Researcher: The target is GTP cyclohydrolase 1 feedback regulatory protein: MPYVLISTLIRLEIGPTIVGDEHSDVALMKELGATLHHRAGNPFKEWSVEDPPRIVLDKLEVLGYKLVGTTGIGQTAIWTLHKP

The starting antibody Fv, numbered sequentially along each chain, is: VH: EVQLLESGGGLVQPGGSLRLSCAASGFSISDYTMSWVRQAPGKGLEWVSSITARLGGKYYADSVKGRFTISRDNSKNTLYLQMNSLRAEDTAVYYCARDEPYSDSEEQVDLVWGQGTTVTVSS VL: QAVLTQPASLSASPGASASLTCTLRSGISVDNFFIYWYQQKPGSPPQYLLRYYSDSNKQQGSGVPSRFSGSKDASANAGILLISGLQSEDEADYYCMIDLKNKSVFGGGTKLTVL

Modeller: All structures and effects on binding described here are computed predictions, not laboratory measurements.

Researcher: What does VL D31E/Y53H/N102R do?

Modeller: It underperforms the starting sequence badly in silico. Originally, VL D31 forms a salt bridge with target K45, VL Y53 hydrogen-bonds to target E22 and K45, and VL N102 bonds to the backbone of target G33. The mutant cannot be placed reliably, so its contacts offer no explanation.

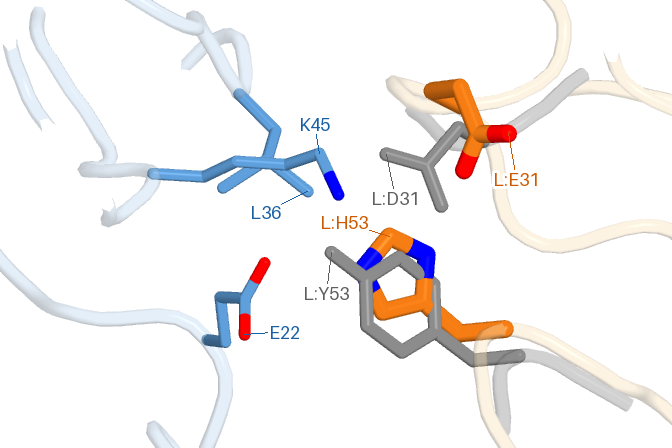
VL Y53H and D31E near target E22, L36 and K45, with old side chains gray, new ones orange and target residues blue. Only one of the repeated predictions is pictured each time, with dashes for its possible hydrogen bonds; the discussion ignores those that don't recur across predictions.

Researcher: And VH S28Q/G57S/E107K?

Modeller: Computed binding is essentially unchanged. None of the original residues holds a steady contact, and among the replacements only VH S57 grazes target E31. VH D104 gains a backbone hydrogen bond to target D25 without evident benefit, so the parent sequence stays.

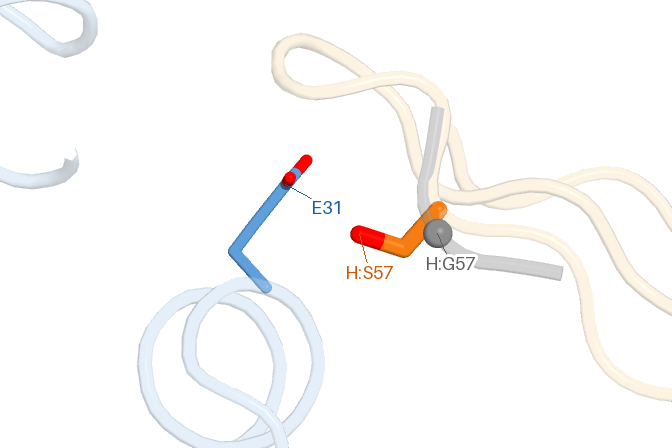
VH G57S beside target E31.

Researcher: How does VH T52N/A53N with VL N102W fare?

Modeller: It is computed to be highly unfavorable. In the parent sequence, VH T52 and the backbone of VH A53 hydrogen-bond to target E31, while VL N102 rests against target G33. Larger side chains might crowd either spot, but no trustworthy pose emerges to check that.

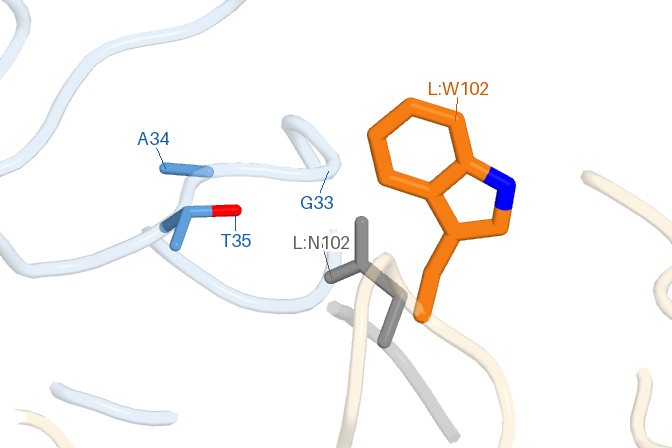
VL N102W with target G33, A34 and T35.

Researcher: What about VL F34W/Y53Q/N102L?

Modeller: The modelled interaction is about as strong as before, and the edits are not kept. VL W34 covers target V26 and W47 as phenylalanine does. VL Q53 loses the hydrogen bonds to target E22 and K45, and VL L102 touches target G33 without bonding. New contacts, including a salt bridge from VH E100 to target K30, may compensate.

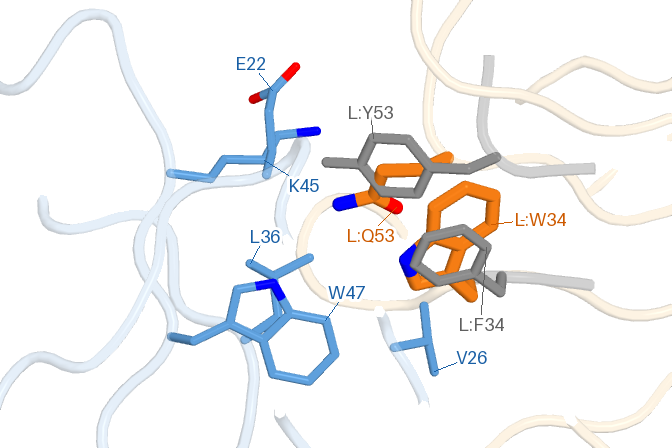
VL Y53Q and F34W among target E22, V26, L36, K45 and W47.

Researcher: What happens with VL N32E/Y53L/D99E?

Modeller: Computed binding goes up sharply, and this mutant becomes the parent sequence. Where VL N32 hydrogen-bonds to target K45, the longer glutamate lies against target H37 and H38 and bonds to the latter's backbone. Neighbouring VL D31 also engages target H38, giving up its backbone bond to target K45.

VL L53 sheds tyrosine's hydrogen bonds but keeps a hydrophobic contact with target L36, and VL E99 preserves the salt bridge to target K30. The new hold on the histidines plausibly drives the gain, although no edit is isolated.

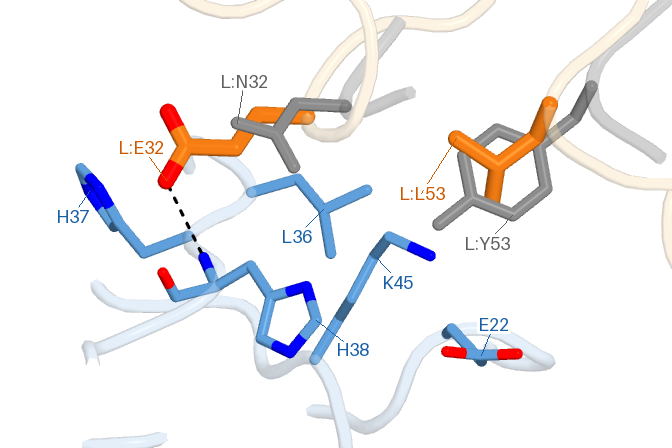
VL Y53L and N32E with target E22, L36, H37, H38 and K45.

Researcher: How does VH T52I/R54I/G57S compare with that?

Modeller: It performs similarly in silico and is not adopted. VH I52 cannot make threonine's hydrogen bond to target E31, and VH A53 loses its bond there too. Both isoleucines add packing against that glutamate, perhaps offsetting the loss, while VH S57 finds no lasting contact.

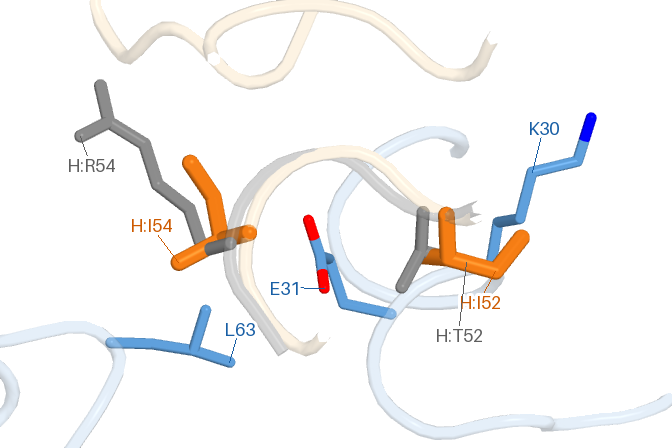
VH R54I and T52I beside target K30, E31 and L63.

Researcher: And VH T33S/P101I/Y102L?

Modeller: Expected affinity hardly moves, so the parent sequence stands. VH S33 still meets target K30, and VH I101 is as peripheral as the proline. VH L102 gives up a hydrogen bond to target K83 but lies along target A27, L28 and E31, suggesting that nonpolar packing can serve here.

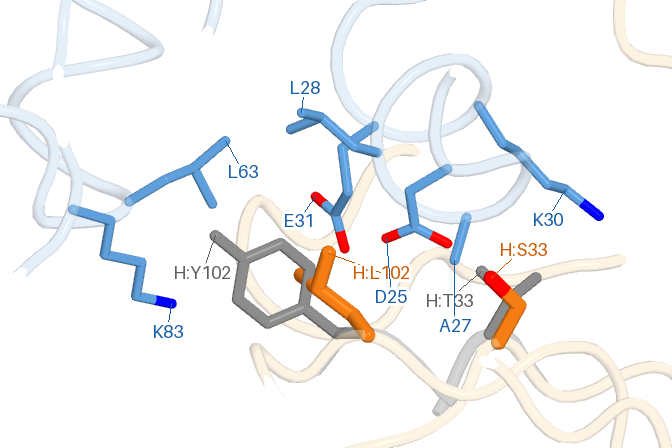
VH Y102L and T33S with target D25, A27, L28, K30, E31, L63 and K83.

Researcher: What comes of VH T33A with VL E32N/F33H?

Modeller: The modelled interaction gets weaker. VL N32 keeps the bond to the backbone of target H38, but both it and VL D31 stop packing against that residue. VH A33 largely lets go of target K30, and VL position 33 has no steady contact either way. Either loss of packing could contribute.

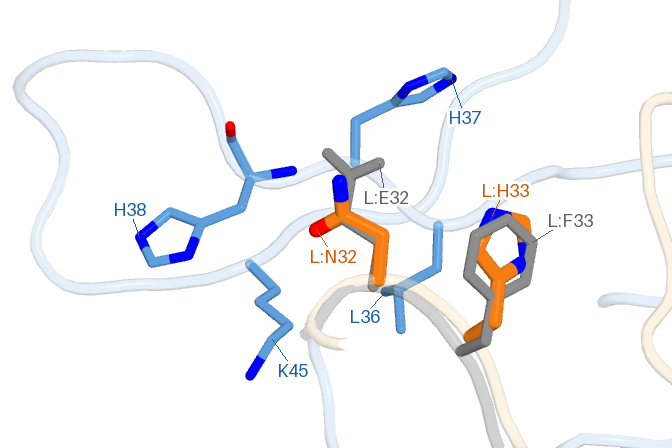
VL E32N and F33H near target L36, H37, H38 and K45.

Researcher: What about VH L55V/E100V with VL D31L?

Modeller: This mutant is expected to reduce affinity greatly. VH L55 nestles among target E31, K59, V62 and L63, whereas the shorter valine retains packing only with target K59 and L63. VH position 100 shifts from target V26 to A27. VL L31, being nonpolar, forfeits the salt bridge to target K45 and the hydrogen bond to target H38. Any of these could matter.

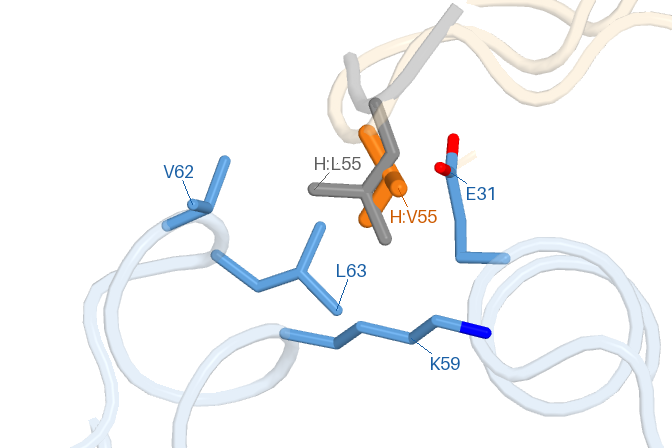
VH L55V among target E31, K59, V62 and L63.

Researcher: How does VH A53R/L55W/E100F do?

Modeller: Computed binding goes down steeply. VH R53 gains a salt bridge to target E31 but brings its positive charge close to target K83. VH positions 52 and 55 lose their hydrogen bonds to target E31, and VH F100 leaves target V26. The added bulk may unseat the binder, since VL contacts with target G33 and H38 also loosen.

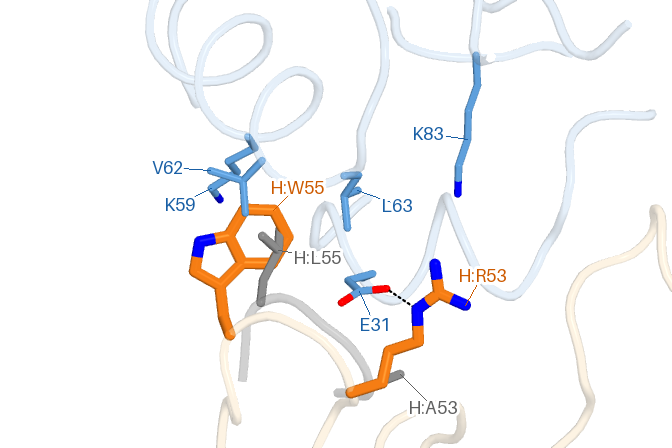
VH L55W and A53R with target E31, K59, V62, L63 and K83.

Researcher: And VH L55Y/Y102D with VL S54I?

Modeller: It underperforms severely in silico, with no dependable pose to explain why. In the parent sequence, VH L55 and Y102 both lean on target E31, while VL S54 only skims target E22. Tyrosine might fit poorly in leucine's place, and aspartate might repel target E31, but both ideas are conjecture.

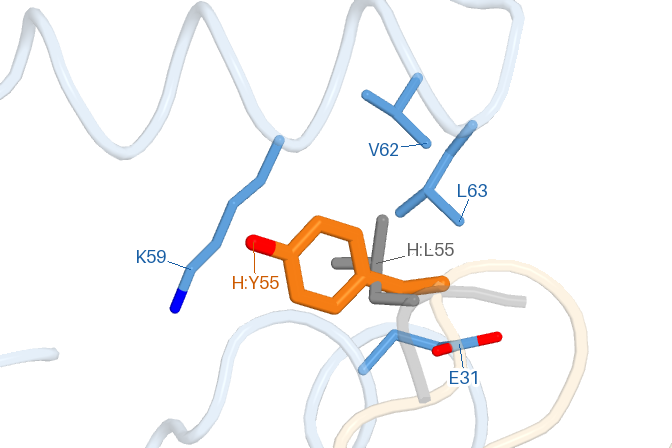
VH L55Y near target E31, K59, V62 and L63.

Researcher: What does VH R54I with VL E32N/L100H give?

Modeller: It is computed to be unfavorable. VH I54 preserves the backbone bond to target E31 and the contact with target L63, and VL H100 merely brushes target T35. Asparagine at VL 32 again loses packing against target H38, while VL N102 trades packing at target G33 for a bond to the backbone of target K30.

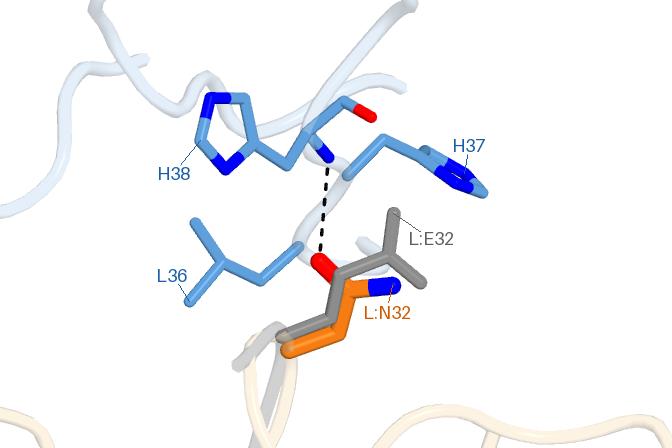
VL E32N beside target L36, H37 and H38.

Researcher: How about VH P101Y with VL N57Y/K103Q?

Modeller: Computed binding goes down. VL Y57 keeps the hydrogen bond to the backbone of target E22 and adds packing against target E22 and H23, while the other edited positions make little or no contact. VL F34 does slip off target W47, but the contacts do not clearly explain the decline.

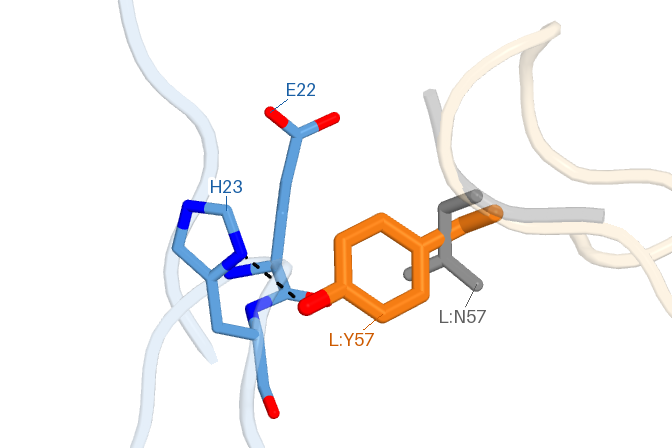
VL N57Y with target E22 and H23.

Researcher: And VH R54I with VL E32N/F33H?

Modeller: That combination is expected to reduce affinity. VH I54 retains arginine's contacts and VL H33 stays out of the interface, but VL N32 and D31 lose their packing against target H38. Every mutant carrying VL E32N falls behind, which suggests that glutamate suits this spot better, though the edit never appears alone.

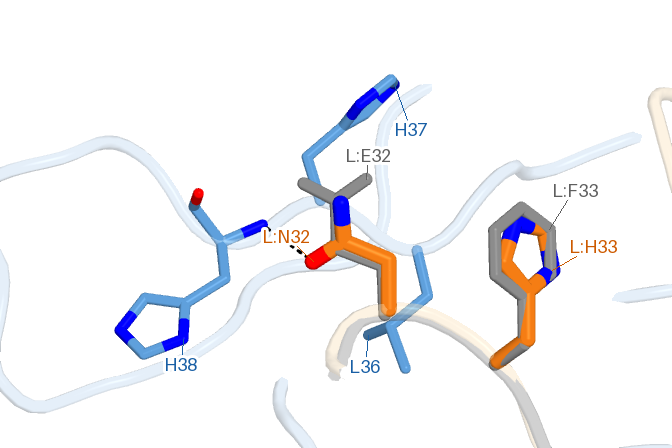
VL E32N and F33H beside target L36, H37 and H38.

Researcher: What happens with VH R54I/P101G and VL R51K?

Modeller: It outperforms the parent sequence in silico and replaces it. The edited positions change little: VH I54 keeps the backbone bond to target E31 and the contact with target L63, VH G101 grazes target D25 and A27, and VL K51 remains at the edge of target V26.

Elsewhere, VH E100 and VL E99 gain packing against target K30, while VL F34 loses target W47. Glycine's flexibility may let the loop settle around that lysine, but the credit cannot be assigned to one edit.

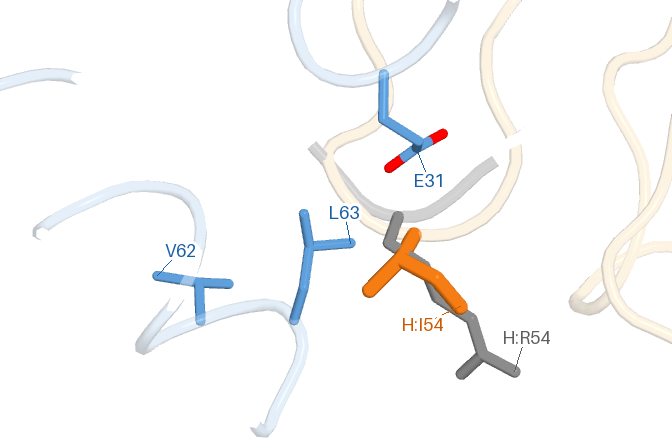
VH R54I with target E31, V62 and L63.

Researcher: From there, what does VH I54Y/E100M with VL E99Y do?

Modeller: The modelled interaction gets much weaker. VH Y54 makes the same contacts as isoleucine, but VH M100 loses target A27 and K30, and VL Y99 replaces the salt bridge to target K30 with a hydrogen bond. Removing negative charge around this lysine is a likely cause.

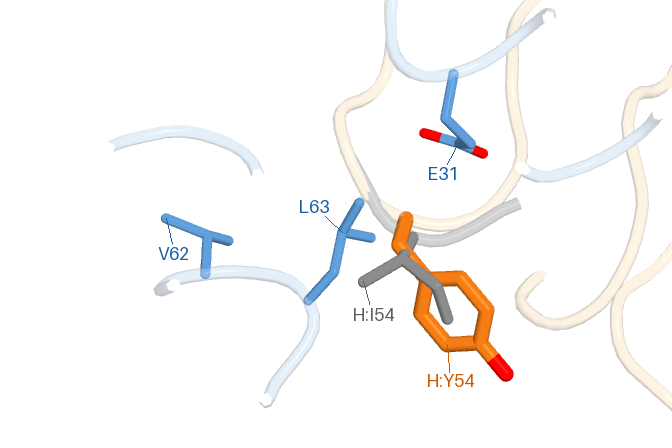
VH I54Y beside target E31, V62 and L63.

Researcher: And VH A53H/E100L with VL N57A?

Modeller: It is computed to be strongly unfavorable. VH H53 adds a hydrogen bond to target E31, but VH L100 and VL E99 no longer pack against target K30. VH Y102 also comes away from target A27 and E31, and VL A57 cannot keep the bond to the backbone of target E22. These losses seem to outweigh the gains.

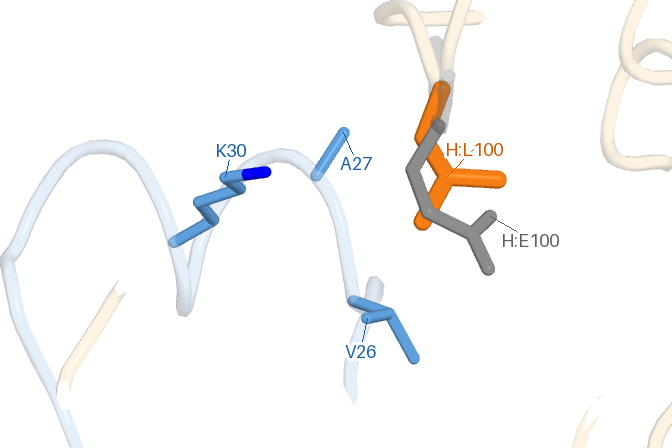
VH E100L with target V26, A27 and K30.

Researcher: Which design is best overall?

Modeller: The one carrying VH R54I/P101G and VL N32E/R51K/Y53L/D99E. Its interface is confidently predicted, and together these edits are expected to enhance affinity greatly over the start: VH: EVQLLESGGGLVQPGGSLRLSCAASGFSISDYTMSWVRQAPGKGLEWVSSITAILGGKYYADSVKGRFTISRDNSKNTLYLQMNSLRAEDTAVYYCARDEGYSDSEEQVDLVWGQGTTVTVSS VL: QAVLTQPASLSASPGASASLTCTLRSGISVDEFFIYWYQQKPGSPPQYLLKYLSDSNKQQGSGVPSRFSGSKDASANAGILLISGLQSEDEADYYCMIELKNKSVFGGGTKLTVL

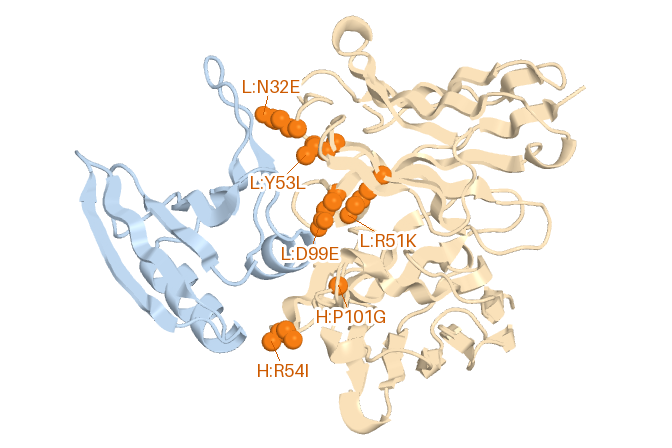
The whole final complex, with the target pale blue, the binder pale orange and side chains that differ from the start as orange spheres.

Researcher: What does this target want from a binder?

Modeller: The predictions favor acidic side chains around target K30, with salt bridges from VH D99 and VL E99 and packing from VH E100. Adjacent target E31 takes hydrogen bonds from VH T52 and the backbone of VH 53 to 55, which may explain why either arginine or isoleucine serves at VH 54. Leucine is favored at VH 55, against target K59, V62 and L63, and tyrosine or leucine at VH 102, along target A27 and L28.

In VL, the preferred residues are aspartate at 31, for target K45 and H38, and glutamate at 32, for target H37 and H38. Around them, an aromatic at VL 34 covers target V26, VL L53 meets target L36, and VL N57 bonds to the backbone of target E22.

The predictions argue against replacing the acids at VH 100, VL 31 or VL 99 with nonpolar or aromatic residues, returning VL 32 to asparagine, enlarging VH A53, or changing the size of VH L55. Because the edits come in groups, each of these preferences is an inference.